# Mutating a nanobody against p53 and DNA damage-regulated protein 1

The target, p53 and DNA damage-regulated protein 1 from Nematocera: MASNSRKMTEILQETERVADQVLMRKQELIALDKRRQETREAIRTIRKSFPQEDSKLWITVGSMLMKQKQPKALELLQKDADQIEEEIKRIRTEQKLLISRQRDLEHESPLRGFDLKPMSAAEINAIRSNLPQF

The starting nanobody: QVQLVESGGGLVQPGGSLRLSCAASGFTFDDSVMYWVRQPPGKGLEWVSGINPSGLVTIYADSVEGRFTIIRDNDKKMVYLQMTSLKTEDTAVYYCAKGSVDDYYYEMSYEGQGTQVTVSS

Structure prediction before any mutation:
Amino acid sequence: MASNSRKMTEILQETERVADQVLMRKQELIALDKRRQETREAIRTIRKSFPQEDSKLWITVGSMLMKQKQPKALELLQKDADQIEEEIKRIRTEQKLLISRQRDLEHESPLRGFDLKPMSAAEINAIRSNLPQF
Amino acid sequence: QVQLVESGGGLVQPGGSLRLSCAASGFTFDDSVMYWVRQPPGKGLEWVSGINPSGLVTIYADSVEGRFTIIRDNDKKMVYLQMTSLKTEDTAVYYCAKGSVDDYYYEMSYEGQGTQVTVSS
């Protein structure tokens, strides 16, 4: 009895911890996707919309504001885009491991099959619509 | 229909400062490149400054570099031009203009009057 109650408490605590981490990784991916889209758009604007001569522009790369000629500005933005892609890959790998752990905990959960107060379909759809498509 | 409404112009002495505003409506502002252009007395339009949709990239004509700052507020659908160290050659009617993703075109609202900036002793 005491051993089963202690095991049940540990599984429920770990389930909550893993669920929080899955949400955190999801939020990180949403933020990185926004940066990726902004960086792609910035490159396109420089190539297509701004004057193509040897003029200088102000760019923001990470937290740094800098003035650069167009070829160097494009180079720095492309390097940032590459770094964003690598970070997305890393976080996706971590999220895959967390989701696998969450699945394992669902098979061990003493609450398996009980009707907990689930998120509404609208709440689930709002979260889903904000996930990046990778 | 695209609508761009400029304001904030006025009479100012050389060395003075002024901030122009542009209220935008009728298009997806957050996806648009925005520009300031000006028309000096008796002359054609000249390009002043540009800003990409996110605001992370800005560009300026050489004549205004270091004196003017373009700013956008996507929540309010506003573009600003902060002008400092004004010179008599900055005297013009100032217009904001909208670009697109394909960006071979400036779109200006001809329903707005622009905003007059006069720099005079």
């Amino acid at each position: 009895m005491a051993s089963n109650s202690r095991k049940m408490t540990e599984i429920l605590q770990e389930t909550e911890r893993v669920a929080d981490q899955v949400l955190m990784r999801k939020q990180e991916l949403i933020a990185l996707d926004k940066r990726r889209q902004e960086t792609r758009e910035a490159i396109r604007t420089i190539r297509k919309s701004f004057p193509q001569e040897d003029s200088k522009l102000w760019i923001t790369v990470g937290s740094m504001l800098m003035k650069q000629k167009q070829p160097k500005a494009l180079e720095l933005l492309q390097k940032d885009a590459d770094q964003i892609e690598e970070e997305i890959k890393r976080i996706r790998t971590e999220q895959k491991l967390l989701i696998s752990r969450q699945r394992d905990l669902e098979h061990e959960s003493p609450l398996r099959g009980f009707d907990l107060k689930p998120m509404s379909a609208a709440e689930i759809n709002a979260i889903r619509s904000n996930l990046p498509q990778f | 229909q695209v609508q761009l409404v400029e304001s904030g112009g006025g009479l100012v002495q050389p060395g003075g400062s002024l901030r122009l505003s542009c209220a935008a409506s009728g298009f997806t502002f957050d996806d648009s490149v925005m520009y300031w252009v000006r028309q000096p007395p008796g002359k054609g339009l000249e390009w002043v400054s540009g800003i990409n949709p996110s605001g992370l990239v800005t560009i300026y004509a050489d004549s205004v570099e270091g004196r003017f700052t373009i700013i956008r507020d996507n929540d309010k659908k506003m573009v600003y031009l902060q002008m400092t160290s004004l010179k008599t050659e900055d005297t013009a009617v100032y217009y904001c203009a909208k670009g697109s993703v394909d960006d071979y075109y400036y779109e200006m609202s001809y329903e707005g009057q622009g905003t007059q900036v006069t720099v005079s002793s």

Numbering is sequential along each chain, without an antibody scheme. The site comprises a helical face from Glu38 to Ser49, a loop carrying Phe50 and Pro51, and a strand from Leu57 to Thr60.

Binder Leu56 and Thr58 pair with that strand through backbone hydrogen bonds, while binder Val57 sits among the target's Ala42, Ile46, Phe50, Leu57 and Ile59. Along the helix, binder Asn52 hydrogen-bonds to Glu41, and binder Tyr35 to the backbone of Ser49.

Every complex here is modelled, so structures and binding outcomes are predictions, not measurements. Each candidate is compared with the baseline, the best design so far.

## 1. Positions 50, 100 and 103

We begin with p.Gly50Asp, p.Ser100Arg and p.Asp103Leu. Predicted affinity worsens sharply. The original residues only graze the target's Lys48 to Phe50 stretch, and the candidate has no reliable pose. A carboxylate replacing glycine beside target Phe50 could be costly to bury, but the three mutations cannot be separated. The starting design stays.

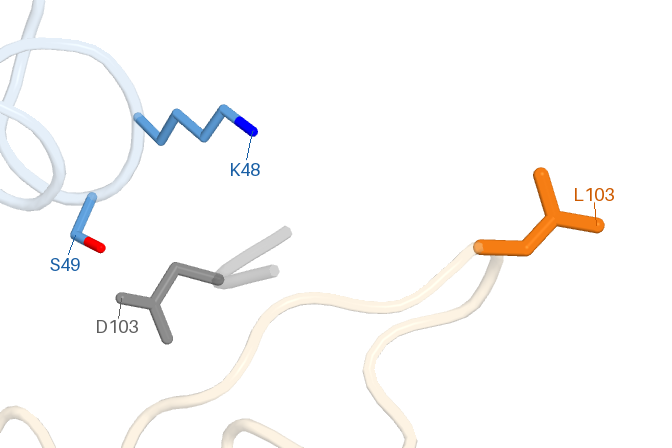
p.Asp103Leu overlaid on the baseline pose, with the old side chain gray, the new one orange, and target Lys48 and Ser49 blue. Here and below, any dashes link polar atoms that lie close in one sampled model; the text counts only contacts that most of the models share.

## 2. Position 105

With p.Tyr105Ile, the candidate is expected to roughly match the baseline. Neither residue makes a persistent target contact in this setting, which probably explains why exchanging a ring for a branched side chain matters so little. The mutation is not kept.

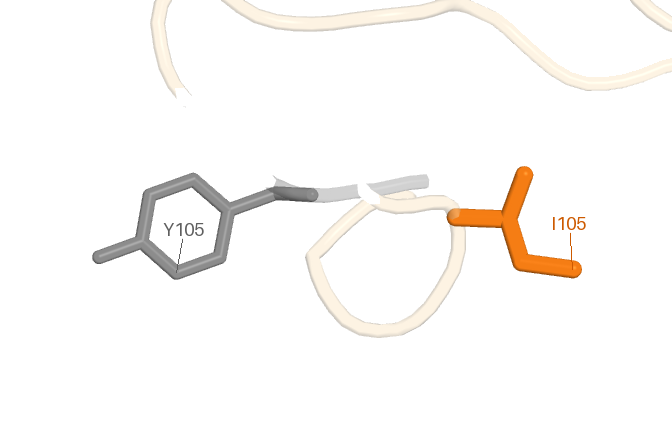
p.Tyr105Ile with the old binder overlaid on the new pose and no target residue near enough to draw.

## 3. Positions 101 and 103

The p.Val101Leu, p.Asp103Ser candidate is a better predicted binder than the baseline. Valine touched only target Arg44, whereas the longer leucine also reaches Glu41 and Thr45. Binder Ser103 makes a backbone hydrogen bond to target Ser49, which the aspartate merely brushed.

Between them, binder Asp102 gains a salt bridge with Arg44 and a backbone hydrogen bond to target Lys48. Binder Ser54 adds a backbone bond to Glu41, though some packing is lost nearby. The loop seems to sit better against the helix, and both mutations carry forward with neither singled out.

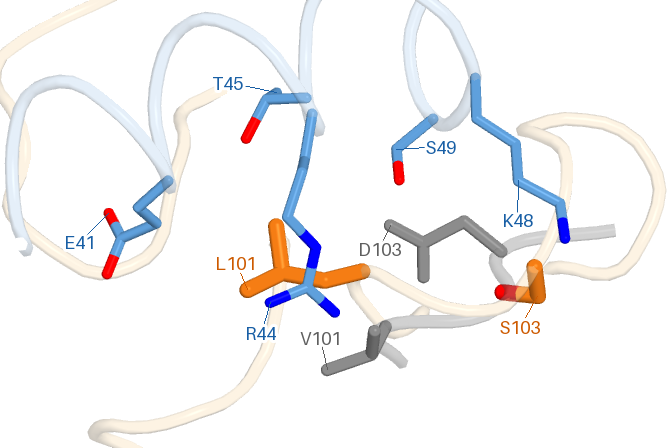
p.Val101Leu and p.Asp103Ser beside target Glu41, Arg44, Thr45, Lys48 and Ser49.

## 4. Positions 52, 58 and 100

Next come p.Asn52Met, p.Thr58Val and p.Ser100Gln. Computed affinity falls steeply. The original residues hydrogen-bond to target Glu41, Trp58 and Ser49 respectively, and the candidate cannot be placed with confidence. The latter two bonds involve backbone and might survive substitution, so I suspect the loss of the asparagine amide most, without proof. The baseline holds.

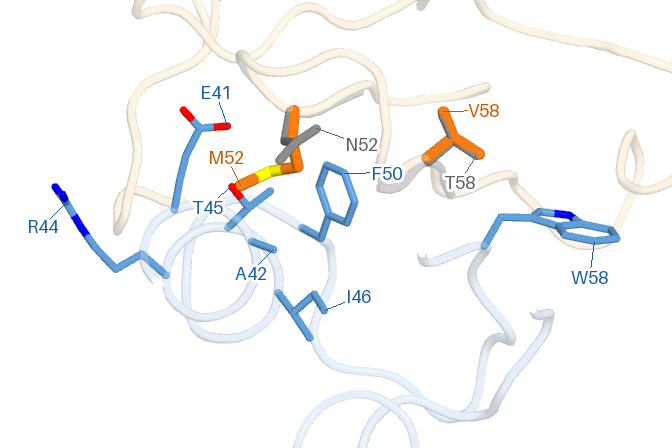
p.Asn52Met and p.Thr58Val overlaid on the baseline pose, near target Glu41, Thr45, Phe50 and Trp58.

## 5. Positions 50, 56 and 101

If we make p.Gly50Ser, p.Leu56His and p.Leu101Tyr, the baseline remains by far the better predicted binder. Binder Leu56 lay against target Glu38 and Thr60, Leu101 against the helix, and Gly50 at the edge of target Phe50. All three replacements add bulk or polarity, but with no trustworthy pose, crowding is only a guess.

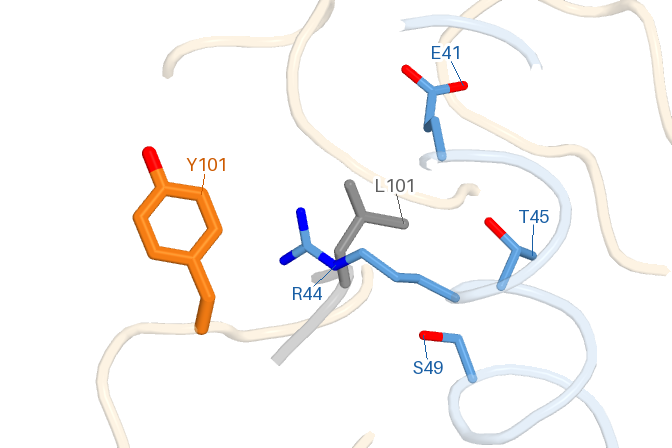
p.Leu101Tyr overlaid on the baseline pose, with target Glu41, Arg44, Thr45 and Ser49.

## 6. Position 104

The p.Tyr104Asp candidate is predicted to bind less well than the baseline. It trades packing against target Lys48 for a salt bridge to the same lysine. However, binder Asp102 loses its bonds to target Arg44 and Lys48, and binder Ser103 its bond to Ser49. One new ion pair and some extra packing elsewhere apparently do not pay for that network, so the mutation is dropped.

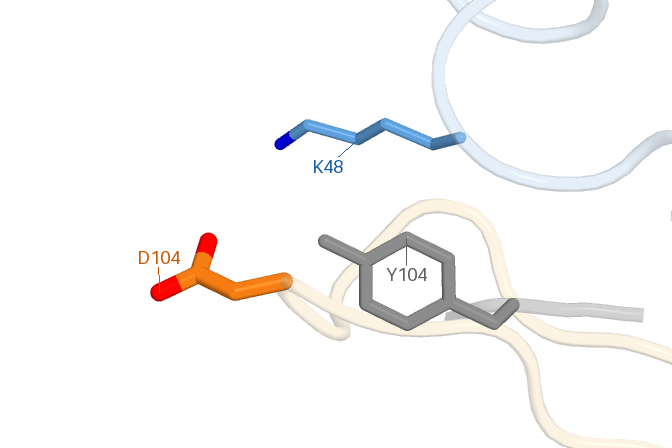
p.Tyr104Asp beside target Lys48, with the old binder overlaid on the new pose.

## 7. Position 104 again

Now take p.Tyr104Pro. Predicted affinity improves. Proline only skims target Lys48 and Ser49, and the gains lie elsewhere. Binder Val33 moves its contact from Ser49 to target Thr45, while binder Tyr35 gains a hydrogen bond to Ser49 and packing against target Phe50. Binder Asp102 gives up its bond to Lys48, and binder Tyr105 its contact with Phe50.

Proline restricts the backbone, so it may favor a loop shape that lets the neighboring surface settle. It joins the baseline.

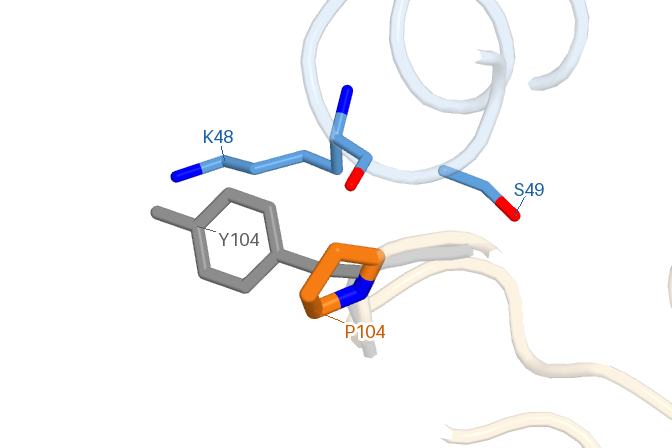
p.Tyr104Pro beside target Lys48 and Ser49.

## 8. Positions 101, 105 and 106

With p.Leu101Val, p.Tyr105Ile and p.Tyr106Glu, the candidate is expected to outperform the baseline. The restored valine touches only target Arg44, while binder Asn52 regains packing against target Glu41, and binder Val57 against target Leu57. Isoleucine keeps the backbone bond to target Ser49 and the Pro51 contact that Tyr105 now makes. Neither residue at 106 engages the target steadily.

The smaller valine may leave Asn52 more room, although no mutation is isolated here. All three carry forward.

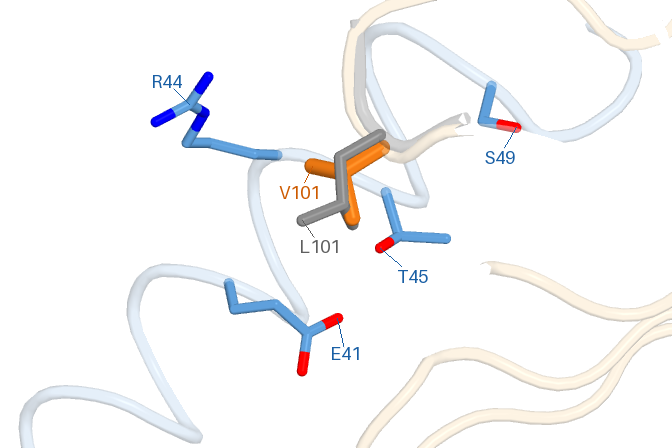
p.Leu101Val beside target Glu41, Arg44, Thr45 and Ser49.

## 9. Positions 35, 53 and 101

The p.Tyr35Met, p.Pro53Ala, p.Val101Glu candidate is a far poorer predicted binder than the baseline. Methionine, lacking both hydroxyl and ring, loses the tyrosine's hydrogen bonds to target Ser49 and its packing against Phe50. Binder Ala53 gains a backbone bond to target Glu41 as Ser54 loses one. Likewise, binder Glu101 forms a salt bridge with target Arg44 as Asp102 loses its own. The new bonds seem merely to replace old ones, leaving the tyrosine's loss uncompensated. None is kept.

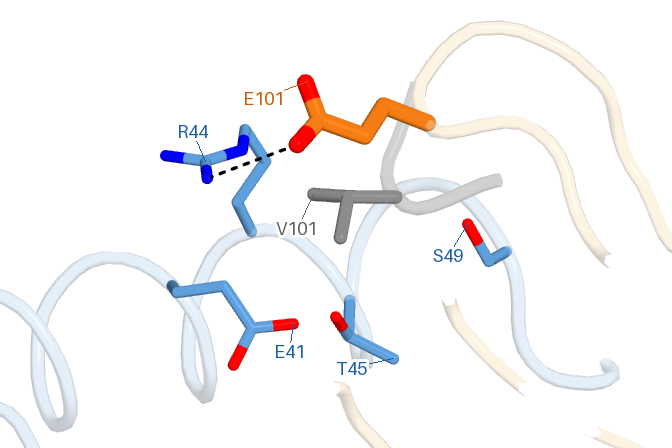
p.Val101Glu beside target Glu41, Arg44, Thr45 and Ser49.

## 10. Position 58

Here the mutation is p.Thr58Ser. Modelled affinity is essentially maintained. Both residues bond to target Trp58 from backbone to backbone, which presumably makes threonine's methyl group dispensable. Binder Leu56 picks up target Ala42 while binder Val57 releases target Leu57. The baseline keeps threonine.

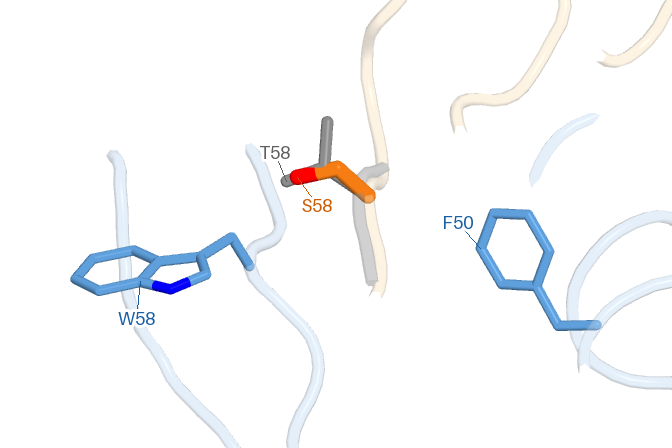
p.Thr58Ser beside target Phe50 and Trp58.

## 11. Positions 58, 105 and 106

If we make p.Thr58Met, p.Ile105Tyr and p.Glu106Tyr, the baseline is roughly matched in predicted binding. Methionine retains the backbone bond to target Trp58 and adds packing against it. Binder Tyr105 contacts target Ser49 and Pro51 as isoleucine did, and 106 still has no steady partner. Restoring both tyrosines at no evident cost hints that valine mattered in candidate 8, though methionine could be masking a loss. The baseline is unchanged.

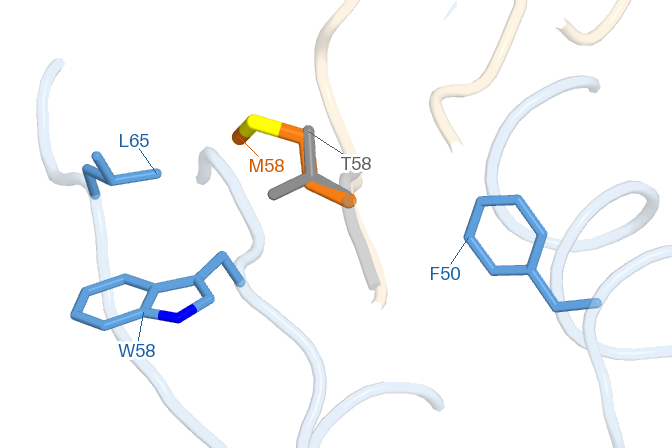
p.Thr58Met beside target Phe50, Trp58 and Leu65.

## 12. Positions 52 and 59

The p.Asn52Trp, p.Ile59Val candidate is predicted to bind far more weakly than the baseline. Where asparagine met target Glu41 and Thr45, tryptophan meets Ser49 and Phe50, and the shorter valine no longer reaches target Pro51. The binder shifts, pulling its Val33 off Thr45 and Phe50 and breaking the bond from its Tyr35 to the Ser49 backbone. The indole is plausibly too large for the original pose, though valine may contribute. Both are dropped.

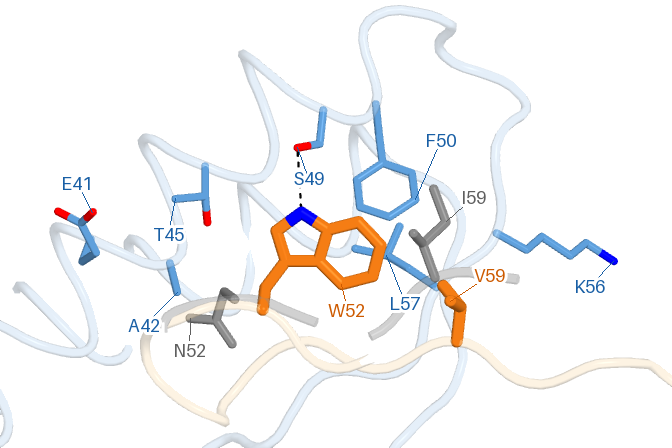
p.Asn52Trp and p.Ile59Val among target Glu41, Thr45, Ser49, Phe50 and Leu57.

## 13. Position 52

Now consider p.Asn52Arg alone. Predicted affinity worsens greatly. Arginine might seem a natural partner for target Glu41, but no dependable pose emerges. Asparagine bonds to that glutamate while fitting against target Thr45, so I infer that compact size matters more here than complementary charge. Asparagine stays.

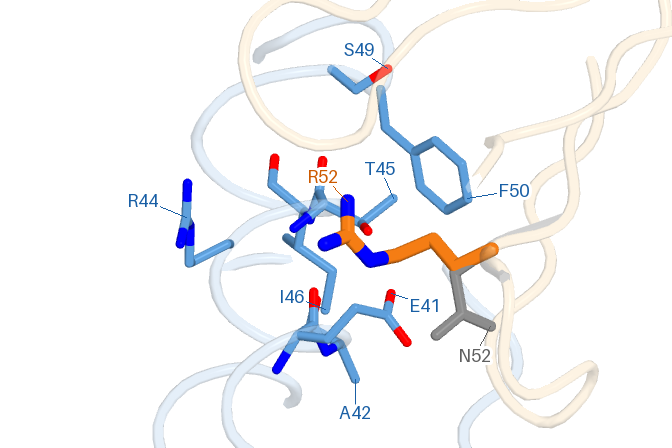
p.Asn52Arg overlaid on the baseline pose, near target Glu41, Arg44, Thr45 and Phe50.

## 14. Positions 58, 105 and 106 again

With p.Thr58Lys, p.Ile105Pro and p.Glu106Tyr, the baseline remains the better predicted binder. Lysine preserves the backbone bond to target Trp58. Proline rests against target Phe50 and Pro51 but loses the backbone bond to Ser49, and binder Ser54 loses its backbone bond to target Glu41. Proline has no amide hydrogen to donate and constrains the chain, making it the likeliest cause, although lysine is never tested alone.

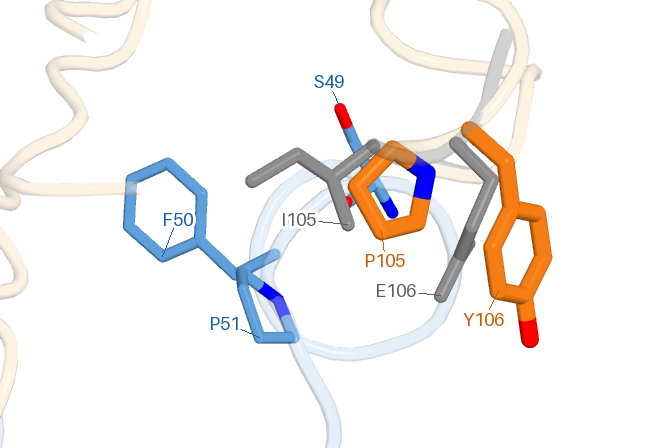
p.Ile105Pro and p.Glu106Tyr with target Ser49, Phe50 and Pro51.

## 15. Positions 33 and 53

The p.Val33Gln, p.Pro53Ser candidate is a much worse predicted binder than the baseline. Both mutations exchange packing for a hydrogen bond: glutamine leaves target Thr45 and Phe50 for Ser49, and serine bonds to target Glu41. Binder Tyr35 meanwhile loses its hold on Ser49 and Phe50. Glutamine may be displacing it, but the pair cannot be disentangled. Neither is kept.

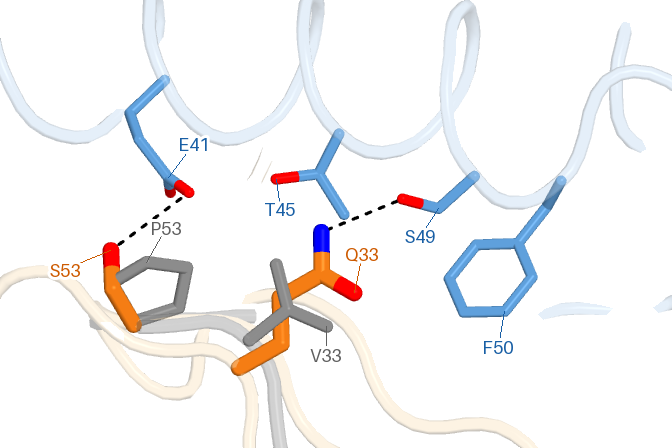
p.Val33Gln and p.Pro53Ser beside target Glu41, Thr45, Ser49 and Phe50.

## What the predictions favor

The best design is candidate 8, predicted to bind far better than the start, with a confidently modelled interface. Its net mutations are p.Asp103Ser, p.Tyr104Pro, p.Tyr105Ile and p.Tyr106Glu.

Its sequence: QVQLVESGGGLVQPGGSLRLSCAASGFTFDDSVMYWVRQPPGKGLEWVSGINPSGLVTIYADSVEGRFTIIRDNDKKMVYLQMTSLKTEDTAVYYCAKGSVDSPIEEMSYEGQGTQVTVSS

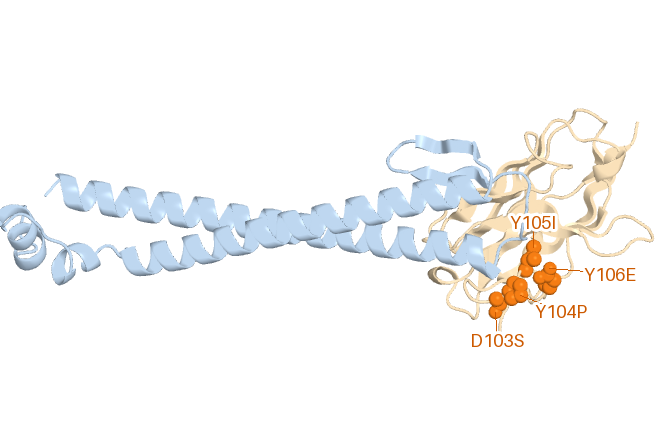
The final complex, with the target pale blue, the binder pale orange, and side chains that differ from the start as orange spheres.

The predictions favor a binder that pairs with the target strand through positions 56 and 58, with some side-chain freedom at 58. Its hydrophobic Val33, Val57 and Ile59 gather around target Phe50, joined by Tyr35, whose hydroxyl can bond to target Ser49. Binder Tyr60 and Glu65 contact target Trp58, though neither is varied.

Against the helix, the models favor compact, polar Asn52 facing target Glu41, and a modest aliphatic residue at 101 with acidic Asp102 facing target Arg44. Proline suits 104, with backbone bonds from 100, 103 and 105 converging on Ser49.

They disfavor long or bulky residues at 52 and aspartate at 104. On evidence from combined mutations only, they also caution against enlarging Gly50, replacing Val33 or Tyr35, and putting proline at 105. Above all, they argue against adding a salt bridge or hydrogen bond at the expense of those already around Arg44 and Ser49.